The target is a bacterial dinitrogenase iron-molybdenum cofactor biosynthesis domain-containing protein.

Target sequence: MRKEKIAVPTNNPGGLAAERSDHFGHCDTYTVVDIVDGVIARTETANNNGHEEGGCLVPVRKLGELGVEAILVGGIGTRPLQGFAEQGIEVFFAPKALFPDAGSAVDGLLPSKFTVSV

Starting antibody Fv, with heavy (HC) and light (LC) chains each numbered sequentially: VH: QVQLQESGPGLVKPSETLSLTCAVSGYSISSEYLWGWIRQPPGKGLEWIGSIYGGEFIFYNPSLKSRVTISVDTSKNQFSLKLSSVTAADTAVYYCAGQSGGSRGLGNWGQGTLVTVSS VL: QSVLTQPPSVSAAPGQKVTISCSGSSSRYGSPYLSWYQQLPGTAPKKLIYDNNKRASGIPDRFSGSKSGTSATLGITGLQTGDEADYYCGTLKVGPRVVFGGGTKLEIK

The two are predicted to dock like this:
């Protein structure tokens, strides 16, 4: 049984129908999706509370603590990219213009596990 | 409207580098669109080689990545393909293509150019 | 990696109906954005259907697209001899990258 946990930065209220955030770390919420054998099994949201203290690496650490294995971003700087790598989180480029909501971005990654990354 | 035109040598010797240019008119390659190279060996299907997004981000088919370079010249509204160390297996019609009208399909295609790899 | 599977060929008589399948696409939530292309002999591919079921500009309504689960279908009714071509499904994947099916040859007998 293959299980994966994917994060998508989203605007409120989150969920698969939610619009993607333009920013990986300044989003309203993270839509966290559990994949089992290439199928979406569960969707949850994790608030990004609006804290600006601690900079862009606070979300990186928080997602690592949630057990996230990959994040789908529309853009990301070098520092957070390195931070995700240190946490063992793969980063995938999914432009908002091509994948406007969280569901479309996750479906664009499926069914293969992490074969192409930023 | 939007037009794409491939150009470059139609004959390339084995082990050399295949080089093609796509000239785009009627729309900016710096747009938030995907523009790419696709090839088709004679009698076979379509194979995506690589693409640019937004005039600056470049993505490659993993099976070809070690031999492929795509580059962009925004001042000429052109993008190009180099494929190194070619063999007879690289003989194909090479197309450039791009998204059209906000759709997420490739609606704009060049006419294609046959590149033959032969001694 | 991602593979889109199409039958190698289909055939039908003029005036009849045909369907061409494309399987292996993910569509649990209604994505990815699947397209269908027609390639007439000696020509570049031409977009018929985009975003699963929307016809491209100038495409007659006898061409239709649908998608259910991981399977997609191109439907062609009122077949004409000029419809004899190769048909490809294609989709965008995260990366981004473009994936094509292997193609289906439509023969009109």

All structures and binding effects here are computed predictions that experiments would need to confirm.

## Step 1: HC Y53R

With HC Y53R on the binder, predicted affinity falls sharply relative to the starting design. The tyrosine, in CDR-H2, rests against target F93, P95 and L98, whereas the arginine variant cannot be placed reliably. A charged side chain probably suits this nonpolar patch poorly. The starting design remains the running best.

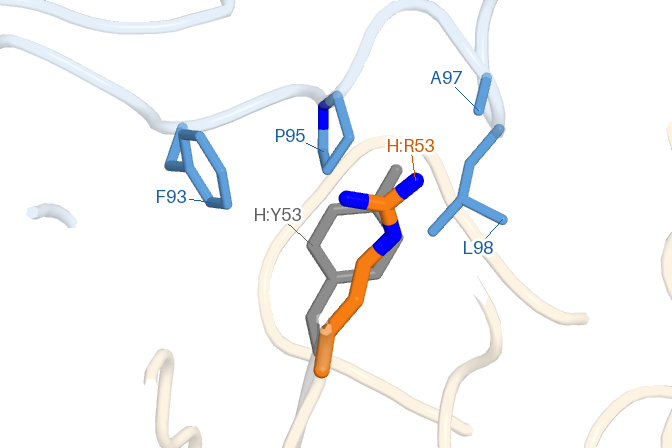
HC Y53R laid onto the earlier design's pose, with the old side chain gray, the new one orange and target F93, P95, A97 and L98 blue. Dashes in these pictures mark polar contacts in a single prediction; the description keeps to bonds found in a majority of the models.

## Step 2: LC G95Q

The LC G95Q variant, modelled with the target, appears to be a stronger binder. This CDR-L3 glycine offers only a backbone hydrogen bond to target F93. Glutamine keeps it and adds packing against target F92 and F93, plausibly filling unused space. Elsewhere, HC F57 now meets target F93, and LC K93 bonds to the backbone of target D107. This variant becomes the running best.

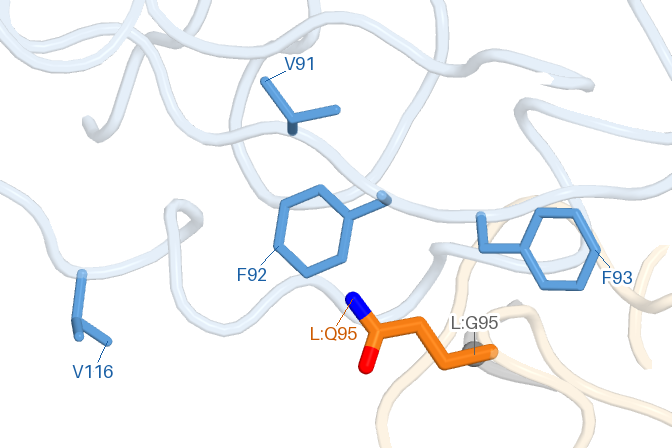
LC G95Q beside target V91, F92, F93 and V116.

## Step 3: LC S27R

The LC S27R change is predicted to be neutral for binding. Neither serine nor arginine makes a lasting target contact from this CDR-L1 position, so the added charge seems to find no partner. Serine stays.

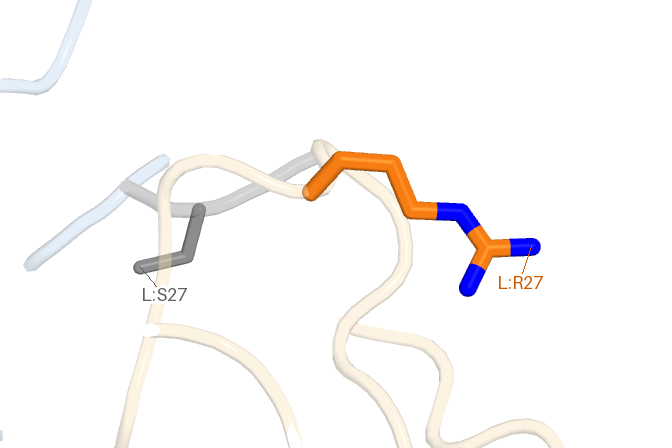
LC S27R, with the old binder laid onto the new pose and no target residue near enough to draw.

## Step 4: LC G30A

As for LC G30A, the antibody is expected to bind about as well as before. The CDR-L1 glycine only grazes target D107, while alanine sits against it. One methyl group beside a charged residue probably adds little, and the replacement is not kept.

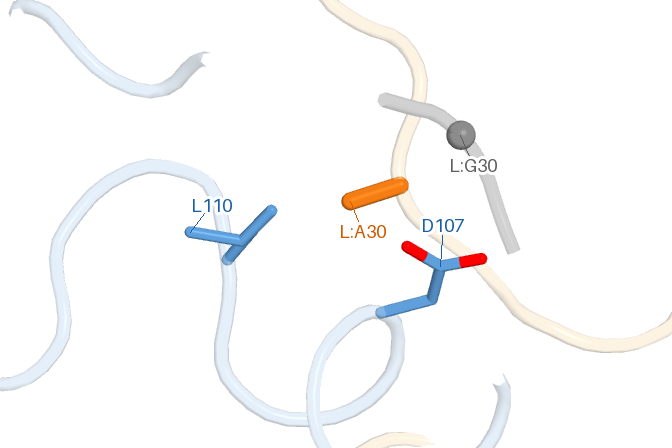
LC G30A near target D107 and L110.

## Step 5: LC Q95I

With LC Q95I, computed affinity drops far below that of the running best. Glutamine lies against target F92 and F93 and holds a backbone hydrogen bond, but isoleucine yields no dependable bound structure. Since even glycine is accommodated here, lost glutamine contacts seem an insufficient explanation. Isoleucine's branch next to the backbone may crowd the pairing with target F93. Glutamine stays.

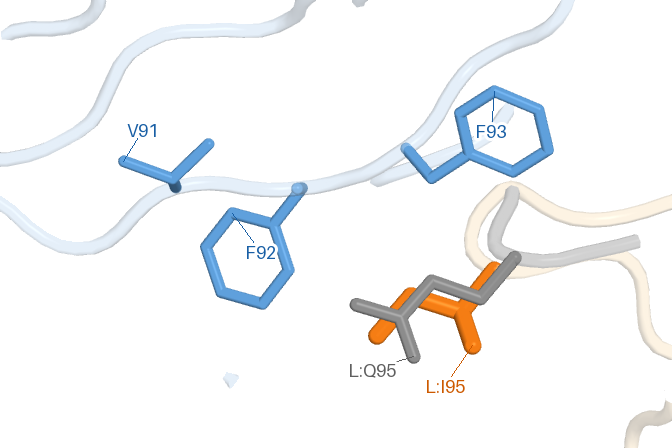
LC Q95I with target V91, F92 and F93.

## Step 6: LC K93E

The modelled LC K93E variant seems no different as a binder. This CDR-L3 lysine bonds to the backbone of target D107 and L110 and touches G108. Glutamate instead leans on target P111, as does LC S2. Meanwhile, LC Q95 trades packing on target F93 for another hydrogen bond to its backbone, and LC P96 leaves target P95. Gains and losses may cancel, and lysine is retained.

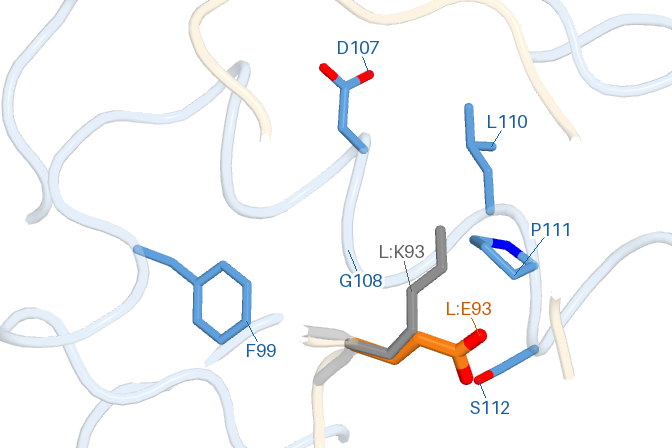
LC K93E near target D107, G108, L110 and P111.

## Step 7: HC Y53I

The HC Y53I change is predicted to hurt binding. Tyrosine spans target F93, P95 and L98, but isoleucine reaches only P95. Packing also disappears between LC K93 and target G108, and between LC Q95 and target F93. Being hydrophobic is apparently not enough without the ring's reach and flat face, so tyrosine stays.

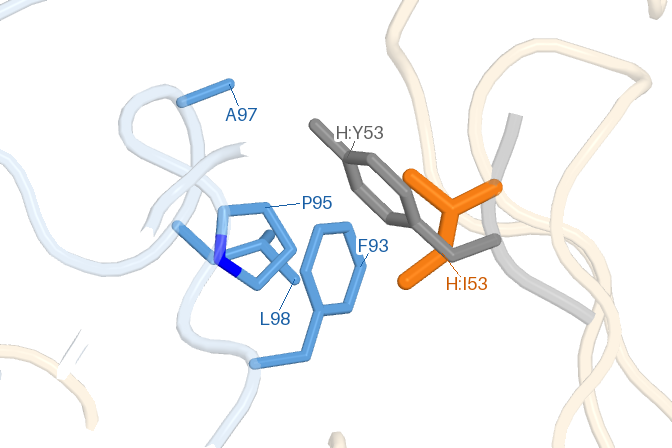
HC Y53I with target F93, P95, A97 and L98.

## Step 8: LC P96L

As for LC P96L, the antibody ends up binding far better in the prediction. The CDR-L3 proline touches target F93, P95 and L98, and leucine keeps only the first two. LC L92 gains contact with target F99, LC V94 loses target A94, and LC Q95 again swaps packing on target F93 for a hydrogen bond to its backbone.

These contacts do not readily explain so large a gain. Proline restricts backbone geometry, so replacing it may let the loop settle more comfortably. The variant becomes the running best.

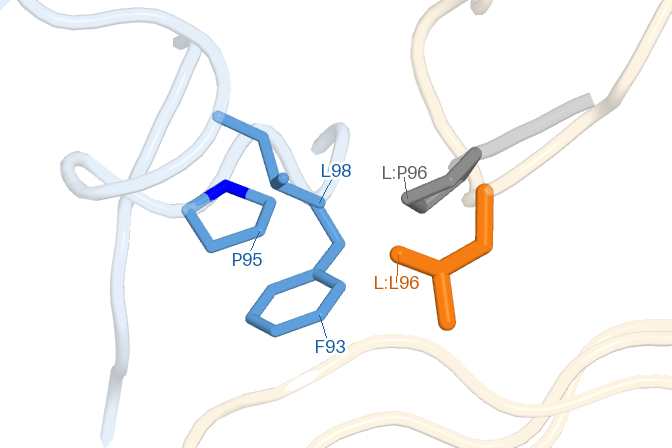
LC P96L beside target F93, P95 and L98.

## Step 9: LC Y29N

With LC Y29N, predicted affinity roughly matches the running best. The CDR-L1 tyrosine covers target L16 and G103, whereas the shorter asparagine makes no persistent contact. New interactions may compensate: LC S26 touches and hydrogen-bonds to target D107, and HC P62 meets target V118. The replacement is set aside.

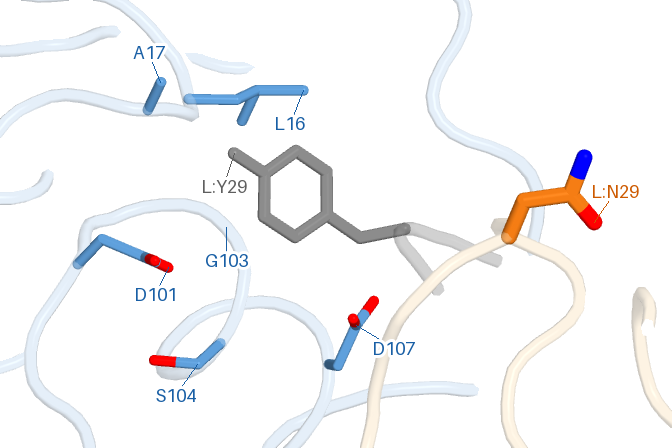
LC Y29N with target L16, G103, S104 and D107.

## Step 10: LC Y29R

Modelled in the complex, LC Y29R looks about as strong a binder as the running best. Arginine preserves tyrosine's contacts with target L16 and G103 and adds a salt bridge to D107. Pairing charges means stripping water from both, a cost that may offset the attraction here. Tyrosine stays.

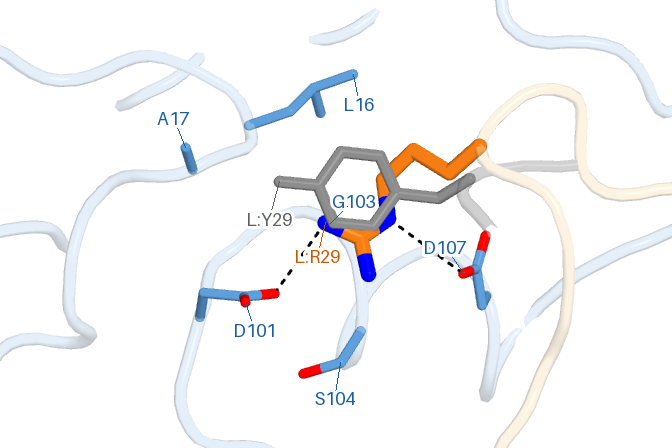
LC Y29R near target L16, G103, S104 and D107.

## Step 11: HC Y53F

The HC Y53F change is computed to be neutral for binding. Phenylalanine keeps the contacts with target F93, P95 and L98 and adds A97. LC V94 and LC R97 reach target V116, while HC R104 loses a hydrogen bond to the backbone of target A97. Taken with the arginine and isoleucine results, this suggests that the ring matters and its hydroxyl is dispensable. The running best is unchanged.

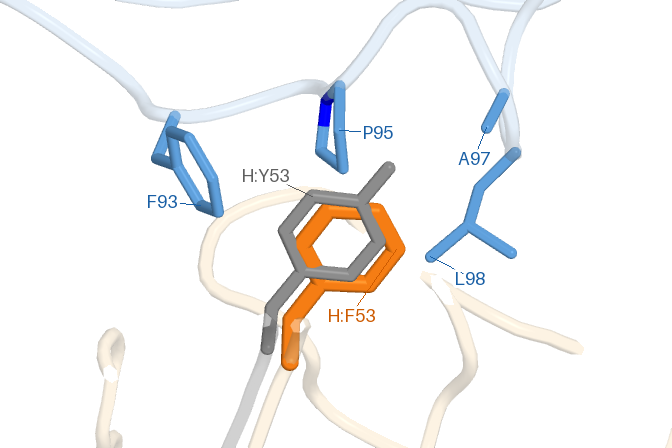
HC Y53F beside target F93, P95, A97 and L98.

## Step 12: HC F57Y

As for HC F57Y, the antibody is expected to bind much as before. Either ring at this CDR-H2 position rests on target F93, and the hydroxyl finds no evident partner. HC P62 gains target V118, LC V94 and LC R97 gain target V116, and HC R104 loses its bond to target A97. Phenylalanine is retained.

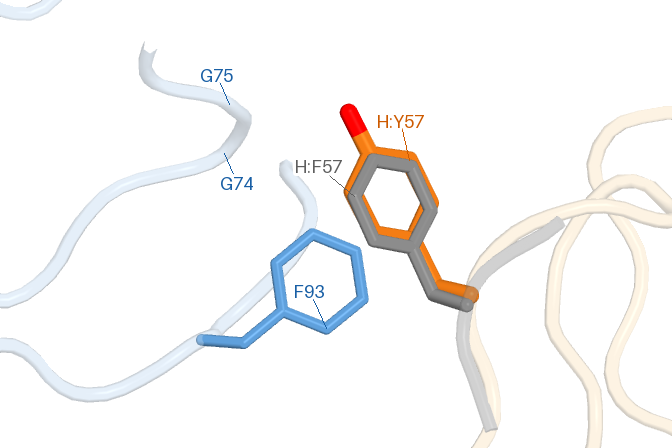
HC F57Y with target G74, G75 and F93.

## Step 13: LC Y33F

With LC Y33F, computed affinity stays about level with the running best. Both rings lie against target P100 and S104 from CDR-L1, so this hydroxyl also seems to contribute little. The replacement is not carried forward.

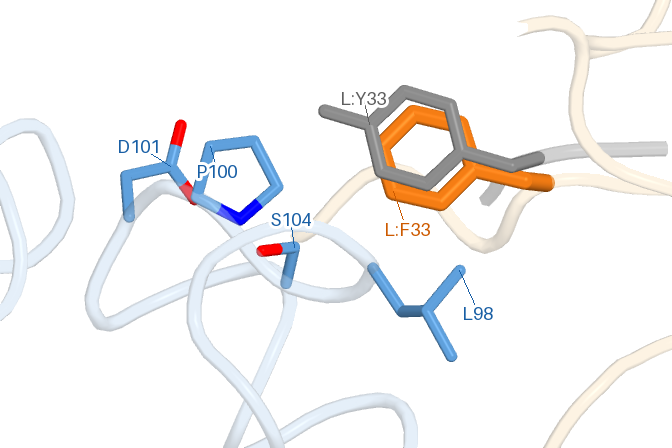
LC Y33F near target L98, P100, D101 and S104.

## Step 14: LC V94S

The LC V94S variant is modelled as a much weaker binder. The CDR-L3 valine nestles against target F92, G108 and L109, with a backbone hydrogen bond to G108. Serine keeps that bond and adds another to target G108, but loses F92. The extra bond apparently cannot make up for missing nonpolar bulk at a hydrophobic spot. Valine stays.

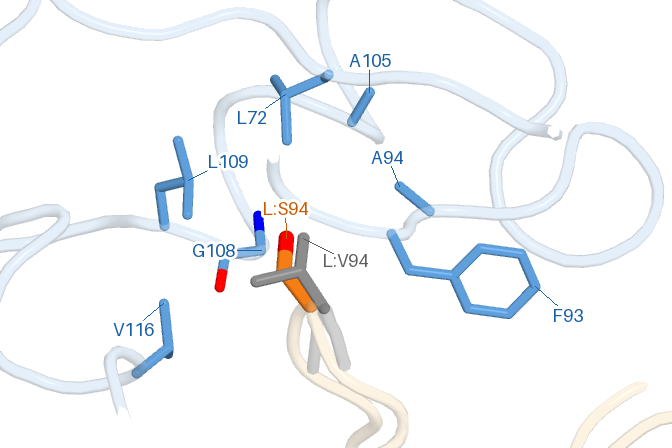
LC V94S among target F93, A94, G108, L109 and V116.

## Step 15: HC Y53P

The HC Y53P change is predicted to weaken binding. Proline holds none of tyrosine's contacts with target F93, P95 and L98. HC F57 also loses target F93, although LC V94 regains target A94. The missing aromatic ring is again a likely cause, and proline may distort the loop too. The replacement is discarded.

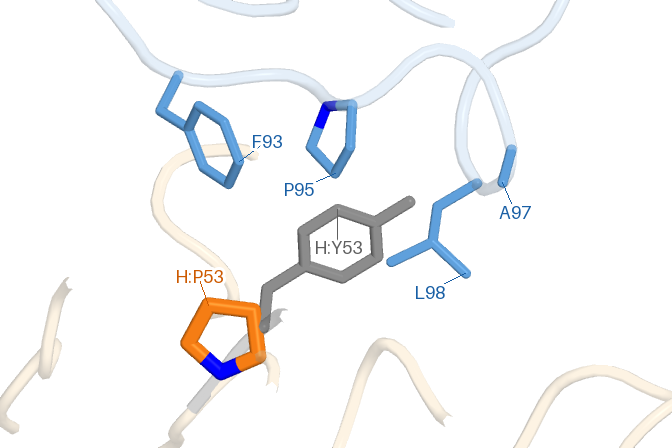
HC Y53P with target F93, P95, A97 and L98.

## The resulting design

The overall best carries LC G95Q and LC P96L and is predicted to bind far better than the starting design, with a confidently modelled interface.

Final sequence: VH: QVQLQESGPGLVKPSETLSLTCAVSGYSISSEYLWGWIRQPPGKGLEWIGSIYGGEFIFYNPSLKSRVTISVDTSKNQFSLKLSSVTAADTAVYYCAGQSGGSRGLGNWGQGTLVTVSS VL: QSVLTQPPSVSAAPGQKVTISCSGSSSRYGSPYLSWYQQLPGTAPKKLIYDNNKRASGIPDRFSGSKSGTSATLGITGLQTGDEADYYCGTLKVQLRVVFGGGTKLEIK

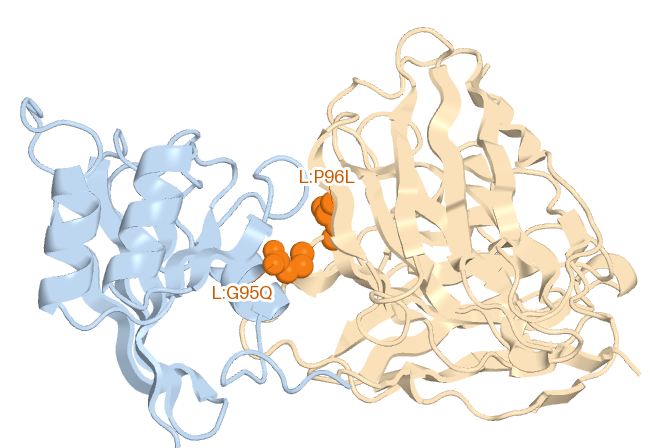
The whole final complex, with the target pale blue, the binder pale orange and the side chains from LC G95Q and LC P96L as orange spheres.

## What this target wants

The predictions favor a CDR-L3 that pairs its backbone with target G108 and F93 and packs closely around those bonds. That means nonpolar valine at LC 94, glutamine at LC 95 and leucine in preference to proline at LC 96. They also favor an aromatic ring at HC 53, either tyrosine or phenylalanine, across target F93, P95 and L98, with HC F57 and F59 likewise contacting target F93.

The tested replacements in CDR-L1, at LC 93 and at HC 57 are tolerated without predicted benefit, even when they add a salt bridge. The predictions advise against serine at LC 94, branched isoleucine at LC 95, and giving up the ring at HC 53, especially for a charged arginine.